# Nanobody substitutions against a VapC toxin

The target is a bacterial PIN domain ribonuclease of the VapC toxin family.

Target sequence: MRYLLDTDTCIYLIKKQSPEIIEHFKSHKISAVAVSIISYFELEYGVRNSDSVRQNKAALNKFIDSIHLIGMDRLAADSSALIRAELKKKGTSIGPYDTFIAGIALSQNLILVSNNIREFERVEGLKIENWLE

Starting nanobody, numbered sequentially along the chain: QVQLVEYGGGSVQAGGYLRLSCVASGSNIGFYDMGWYRQAPGKERELVASISITGNTKYADSVKGRFTISRDNAKNTVYLQMNSLKPEDTAVYYCAAEDLLDPGLLYWGQGTQVTVSS

Predicted starting complex, target first:
């Protein structure tokens, strides 16, 4: 397991909105890619808040059931707390869900896949790839 | 797009065996749920066996215990081992693939004829 997808990257994949992201995703073994429980929460909320709940739920389930889903454990919580505290001291806080995603990635030494480089580059030691480019 | 080519069909006596292969190109089958379907003359195409991306298998009741689906993602190939063949298994067998990113859309091979004589 090598990569952790952020929520927006999952949306690009599920909705097939970027040939570049799809090509990158399919260039790896599917076992090398994971999604966090935090991103699942955000995706599920988006489905429940959508106009086409049944169709969007089916697409989400197919995607999630095929990929590793990483929970929030104590080590991830510790890393997330450290990130939040350090960024608060610098006055450069990021969103709370992004903080949890970054903490999961750091705790398991995963490369975060995100197009939100501006926000995530604030996290010291986080490896980031942008598959849009 | 994934392209699928079936091999290994032929004629065999009842009680015999055959092994079908489905070789994929154009895409990595590691991102696909894979299946074998069959269609006898005058009948609708039916699922015979399926194997998910994560290795979970399902079988039609009529073939349980006799057929085994497997996948070798390194060779981009899916197999159907057919044992204890019966005349009722006579059909064209099709390999099918479903992209995890495009649920409900199946890609098909050209099919291979299996004929089981009494």
């Amino acid at each position: 397991m090598r990569y952790l997808l952020d929520t927006d990257t999952c949306i690009y994949l599920i909705k097939k909105q970027s040939p570049e992201i799809i090509e990158h995703f399919k260039s790896h073994k599917i076992s090398a890619v994971a999604v966090s429980i935090i991103s699942y929460f955000e995706l599920e909320y988006g489905v429940r808040n959508s106009d086409s709940v049944r169709q969007n739920k089916a697409a989400l389930n197919k995607f999630i059931d095929s990929i590793h889903l990483i929970g929030m454990d104590r080590l991830a919580a510790d890393s997330s707390a450290l990130i939040r505290a350090e960024l608060k001291k610098k006055g450069t806080s990021i969103g709370p869900y992004d903080t949890f995603i970054a903490g999961i990635a750091l705790s398991q030494n995963l490369i975060l896949v995100s197009n939100n480089i501006r926000e995530f580059e604030r996290v010291e030691g986080l490896k980031i790839e942008n598959w849009l480019e | 797009q994934v392209q699928l080519v079936e091999y290994g069909g032929g004629s065999v006596q009842a009680g015999g065996y055959l092994r079908l292969s489905c070789v994929a190109s154009g895409s990595n089958i590691g991102f696909y749920d894979m299946g074998w379907y069959r269609q006898a003359p005058g009948k609708e195409r039916e699922l015979v066996a399926s194997i998910s991306i994560t290795g979970n298998t399902k079988y039609a009741d009529s073939v349980k215990g006799r057929f085994t689906i497997s996948r070798d993602n390194a060779k981009n190939t899916v197999y159907l081992q057919m044992n204890s063949l019966k005349p009722e298994d006579t059909a064209v067998y099709y390999c099918a693939a479903e992209d995890l990113l495009d649920p409900g859309l199946l890609y098909w091979g050209q099919g291979t004829q299996v004929t089981v004589s009494s």

Every structure and binding outcome described here is a computational prediction, not a measurement.

1. Is F31W predicted to help or harm the nanobody's binding? It is predicted to harm it badly. In the starting design, F31 of the binder's CDR1 loop rests against target F25, K26 and I30. With tryptophan there, the nanobody has no reliably modelled position on the target. Both side chains are aromatic and hydrophobic, so the likely difficulty is fit: the larger indole may not suit the space that a phenyl ring fills. The starting design remains the parent, the design on which the next variant is built.

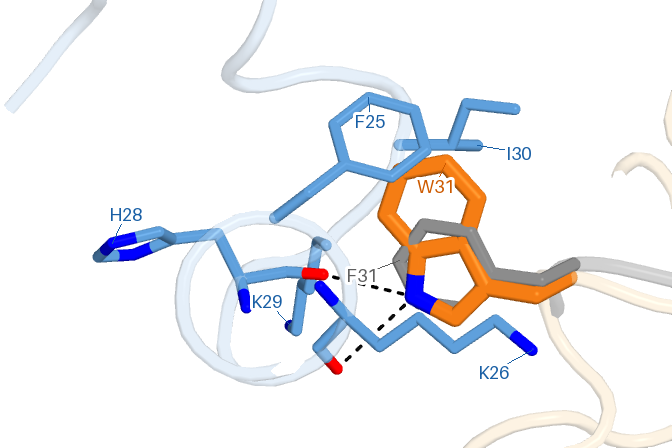
F31W beside target F25, K26 and I30, with the old side chain in gray, the new one in orange and target residues in blue. Only one of the repeated predictions is pictured each time, with dashes for its possible hydrogen bonds; the description keeps to bonds found in a majority of the models.

2. How would binding shift if the binder took on N28S+L101S? It is predicted to weaken greatly. Binder N28, in CDR1, only grazes target K26 and H28. Binder L101, in CDR3, sits against a hydrophobic patch formed by target L13, I22, F25 and F63, and its backbone hydrogen-bonds to target K16. The variant yields no dependable model of the complex. A small, polar serine is a poor cover for such a patch, which makes L101S the likelier cause, although neither substitution is tested alone. Both are dropped.

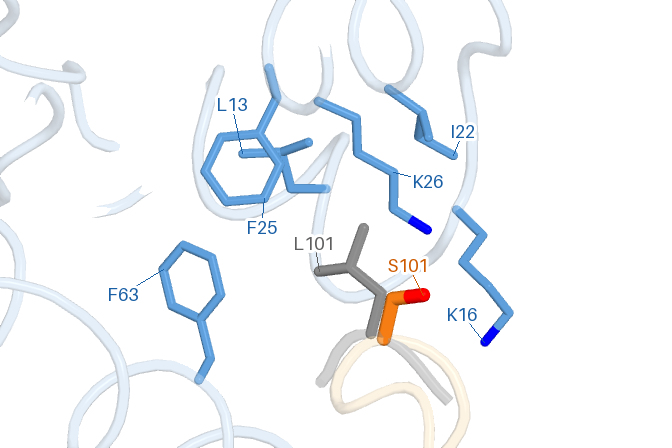
L101S overlaid on the parent's pose, near target L13, K16, I22, F25 and F63.

3. Is the F31Y+L101P variant predicted to be the better binder? No, it is predicted to be far worse. The parent's F31 lies on target F25, K26 and I30, and its L101 covers the neighbouring hydrophobic patch, whereas the variant cannot be placed with any certainty. Tyrosine adds a hydroxyl that needs room and a polar partner. Proline has less reach than leucine, restricts the backbone and lacks an amide hydrogen. Either substitution, or both, could be responsible, and the parent is unchanged.

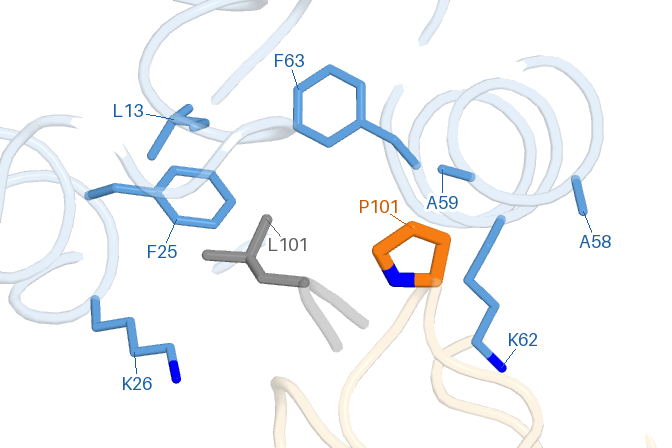
L101P superimposed on the parent's pose, with target L13, F25, A59, K62 and F63.

4. Does D33E favour or disfavour binding to the target? The prediction is that it disfavours binding. D33, in the binder's CDR1, forms a salt bridge with target K62, and with glutamate in its place no clear binding arrangement emerges. The charge is the same, but the side chain is longer by a methylene group. This suggests that the position of the carboxylate matters as well as its charge. The parent keeps D33.

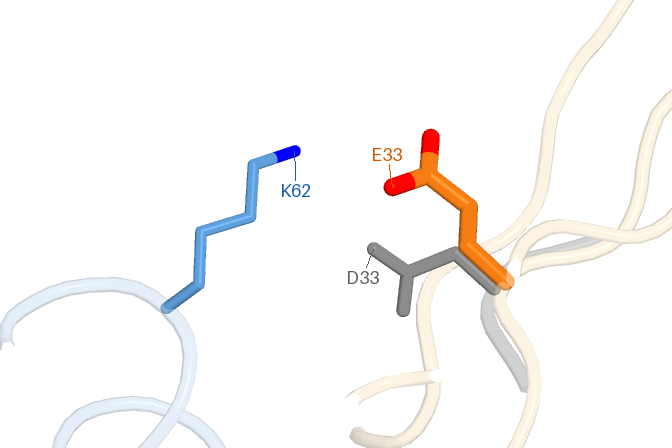
D33E on the binder, shown with target K62.

5. If we swap in L100V, does the binder hold onto the target any differently? Not really, as predicted binding is about the same. L100, in the binder's CDR3, lies against target F25, F63 and S66. The shorter valine keeps the contact with S66 but no longer packs against the aromatic rings. The contacts do not explain why that loss costs so little, though it implies some tolerance for hydrophobic side chains of different sizes. L100V is not carried forward.

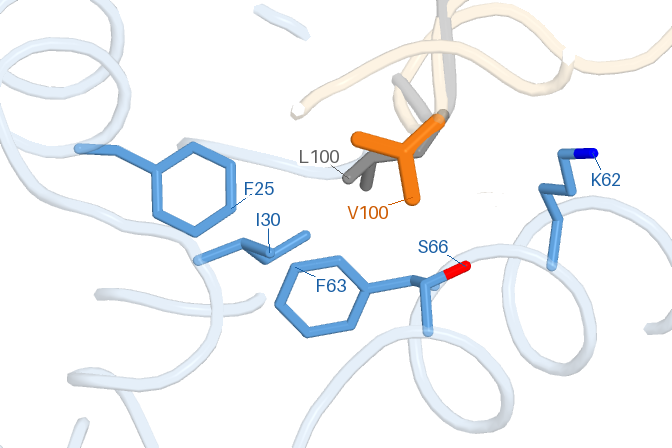
L100V among target F25, I30, K62, F63 and S66.

6. Does Y32G+I53L help or harm binding? It does severe harm to predicted binding. In the parent, Y32 of CDR1 only brushes target K26, while I53 of CDR2 leans on target I30. No trustworthy placement is found for the variant. Glycine may loosen CDR1 right beside binder F31, and leucine, which branches at a different carbon from isoleucine, may meet target I30 less well. The two effects cannot be separated here, and neither substitution is kept.

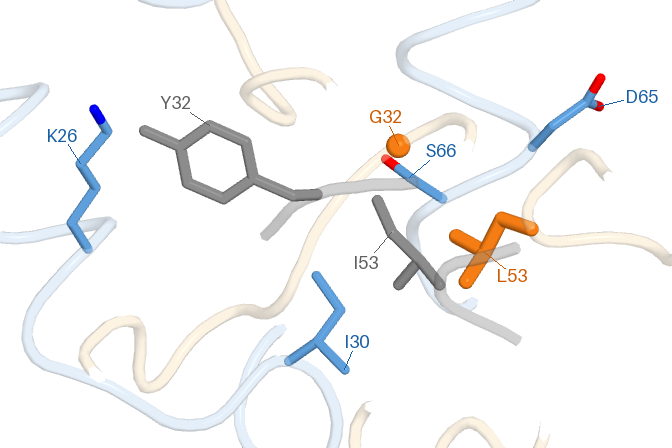
Y32G+I53L with target K26, I30, D65 and S66.

7. How would binding change with L101P+P103I? It is expected to weaken sharply. In the parent's CDR3, L101 covers target L13, I22, F25 and F63, and P103 rests on target A59 and K62. The variant's position is too uncertain for new contacts to be read. Adding a proline at one site and removing one at another could reshape the loop. Every variant that replaces binder L101 fares badly, which points to its importance, but each also carries a second substitution. The starting design is still the parent.

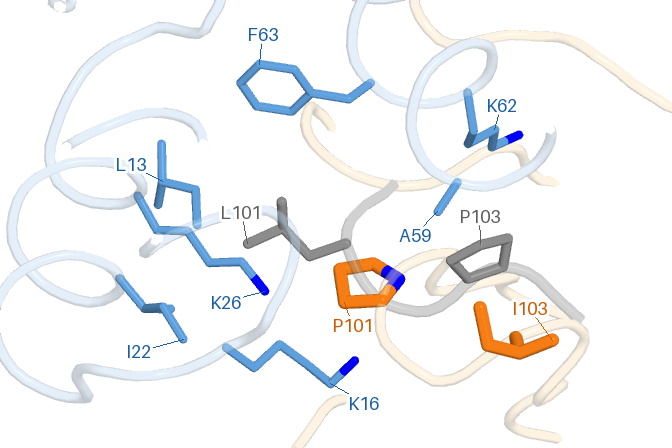
L101P+P103I overlaid on the parent's pose, near target L13, I22, A59, K62 and F63.

8. Is the T54R variant predicted to bind better than the parent? Yes, it is predicted to be better. T54, in the binder's CDR2, makes only glancing contact with target D65 and S66. Arginine lies along target S66 and hydrogen-bonds to target H68. Its length and hydrogen-bonding tip probably let it use a surface that threonine can hardly reach. Although target D65 is nearby, no salt bridge to it is modelled. The T54R variant becomes the parent.

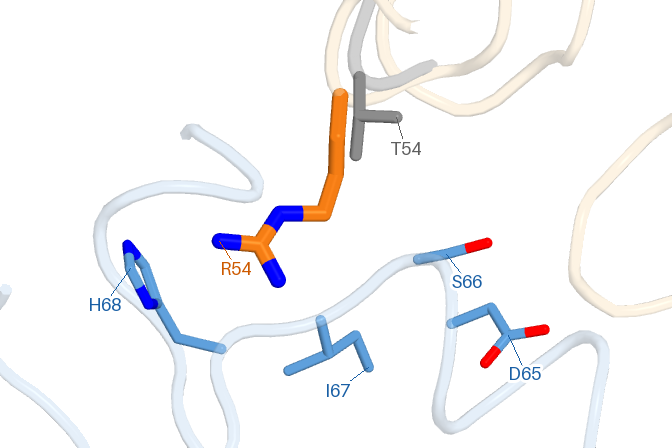
T54R alongside target D65, S66, I67 and H68.

9. Is G30E expected to favour or disfavour binding? It is expected to favour it. G30, in the binder's CDR1, has no side chain and scarcely meets target I30. Glutamate packs against target K29 and I30 and forms a hydrogen bond to the backbone of target I30. The gain plausibly comes from this added contact. A negative charge should also be comfortable near a lysine, though no salt bridge to target K29 appears. The parent now carries G30E+T54R.

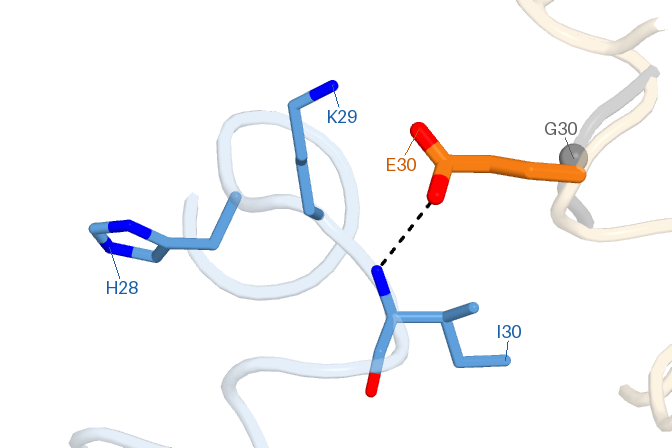
G30E on the binder, next to target H28, K29 and I30.

10. With F31V swapped in, does the binder hold on any differently? Yes, it is predicted to lose much of its hold. The parent's F31 spans target F25, K26 and I30, while the valine variant settles into no convincing complex. Valine is hydrophobic but probably too short to cover that surface. Since the larger tryptophan also fares badly, the site seems to depend on the size and shape of phenylalanine. F31 stays.

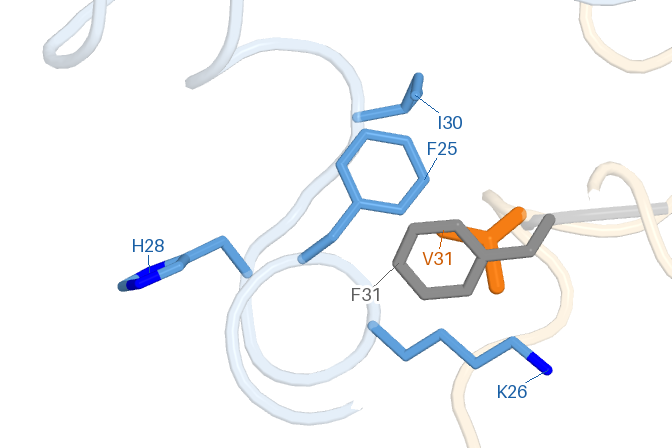
F31V facing target F25, K26, H28 and I30.

11. Does D99E help or harm the binder? It harms predicted binding. D99, in the binder's CDR3, forms a salt bridge with target K26, and E99 forms one too, so the contacts do not account for the result. One possibility is that the longer, more flexible glutamate pays more to hold the same pairing. A retained salt bridge is no guarantee of a neutral substitution. The parent keeps D99.

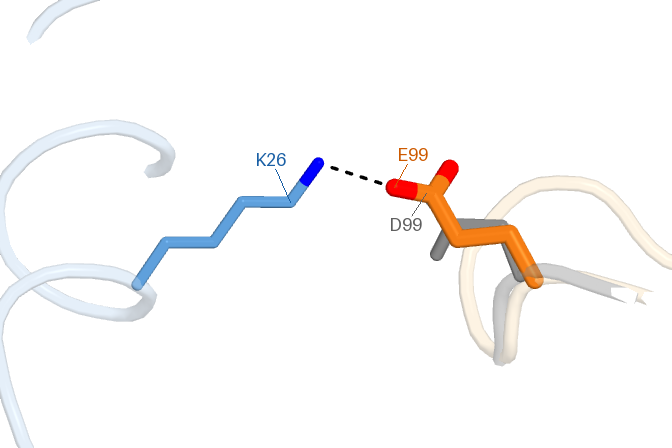
D99E on the binder, shown with target K26.

12. Which way would binding move if the binder took on I53T? It is predicted to become much weaker. In the current parent, I53 of CDR2 sits against target I30 and S66. Threonine stays against S66 and even hydrogen-bonds to it, but loses target I30. Elsewhere, binder L100 loses its contact with target F63. Because L100V gives up F63 at little cost, the lost hydrophobic contact with target I30 is the likelier cause, and the new hydrogen bond apparently cannot make up for it. I53T is discarded.

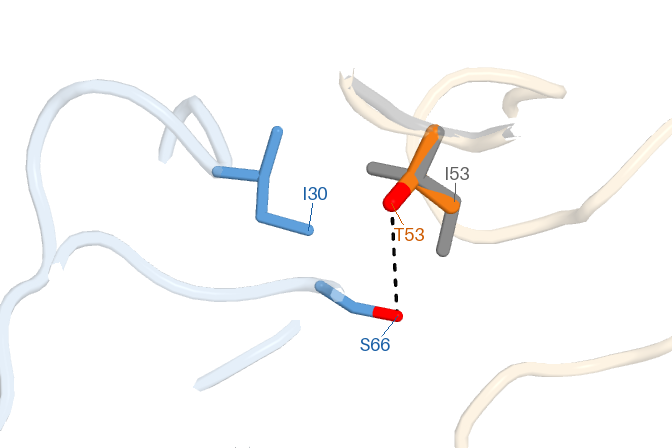
I53T with target I30 and S66.

13. Is the L100M+D102E variant predicted to be the better binder? Yes, it is predicted to improve on the parent. Both substitutions lie in CDR3. The parent's L100 contacts target F25, F63, S66 and I67, and methionine keeps F25, F63 and S66 while trading I67 for I30. The parent's D102 packs against target K16 and forms a salt bridge with it, whereas E102 hardly reaches that lysine. Flexible methionine may fit the hydrophobic surface well enough to outweigh the lost salt bridge, but neither substitution is isolated, so the credit belongs to the pair. Both join G30E+T54R in the parent.

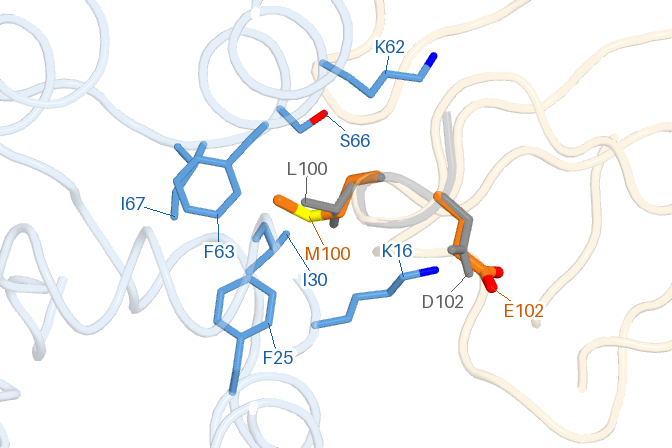
L100M+D102E with target K16, F25, I30, F63, S66 and I67.

14. Does T57I favour or disfavour binding? It is predicted to do neither. Position 57, in the binder's CDR2, makes no lasting contact with the target as either threonine or isoleucine. Binder R54 gains some packing against target I67, without a clear benefit. The added hydrophobic surface probably achieves little because it has no partner on the target. The parent retains T57.

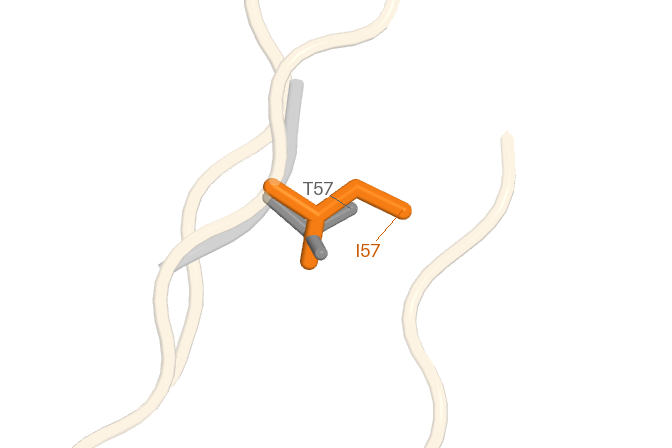
T57I on the binder, with no target residue close enough to be drawn.

15. If we swap in S52T, does the binder's hold on the target change? Not really, as its modelled hold is much as before. Neither serine nor threonine at this CDR2 position touches the target consistently, even though the neighbouring I53 and R54 do. The extra methyl group seems to be tolerated without adding anything, and S52T is not kept.

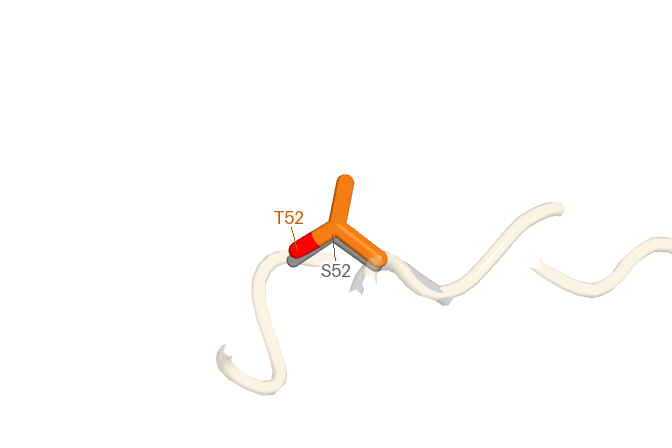
S52T on the binder, with no target residue near enough to appear.

The best design overall is G30E+T54R+L100M+D102E. It is predicted to bind far better than the starting nanobody, and its modelled interface is moderately confident.

Final sequence: QVQLVEYGGGSVQAGGYLRLSCVASGSNIEFYDMGWYRQAPGKERELVASISIRGNTKYADSVKGRFTISRDNAKNTVYLQMNSLKPEDTAVYYCAAEDMLEPGLLYWGQGTQVTVSS

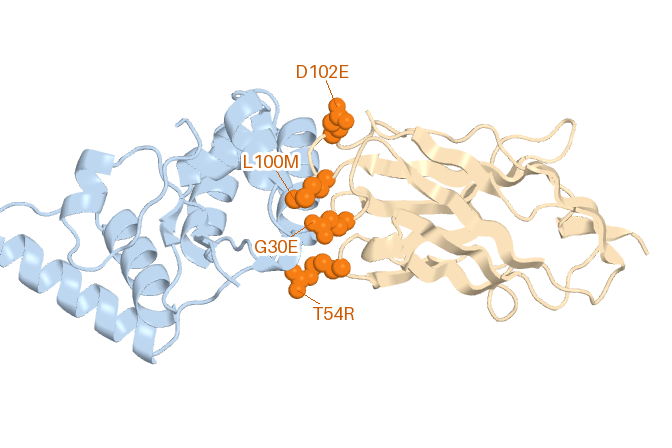
The whole final complex, with the target in pale blue, the binder in pale orange and the side chains of G30E+T54R+L100M+D102E as orange spheres.

Against this target, the predictions favour a closely fitted hydrophobic core. In the final design, binder F31 lies on target F25, K26 and I30, and binder I53 on target I30 and S66. Single substitutions give the clearest support for these two, phenylalanine at 31 and isoleucine at 53. Binder L101, on target L13, I22 and F63, also appears important, and binder P103 rests on target A59 and K62, though both are only ever changed alongside another residue. Binder position 100 accepts leucine, valine or methionine, with methionine present in the best design.

Around that core, the favoured designs pair acidic side chains with target lysines: binder D33 and E98 with K62, and binder D99 with K26. Aspartate is preferred to glutamate at 33 and 99, while the salt bridge from binder position 102 to target K16 appears dispensable, at least alongside M100. At the rim, the predictions favour long polar side chains in place of small ones, with binder E30 reaching target K29 and I30, and binder R54 reaching target S66 and, in the final model, the backbone of I67.

The predictions argue against making binder F31 larger or smaller, putting a small polar residue at 53, or lengthening the aspartates at 33 and 99. With less certainty, they also warn against serine or proline at 101 and against glycine or proline changes that could reshape the contacting loops. The substitutions tried at binder positions 52 and 57, which have no steady contact with the target, bring no predicted gain.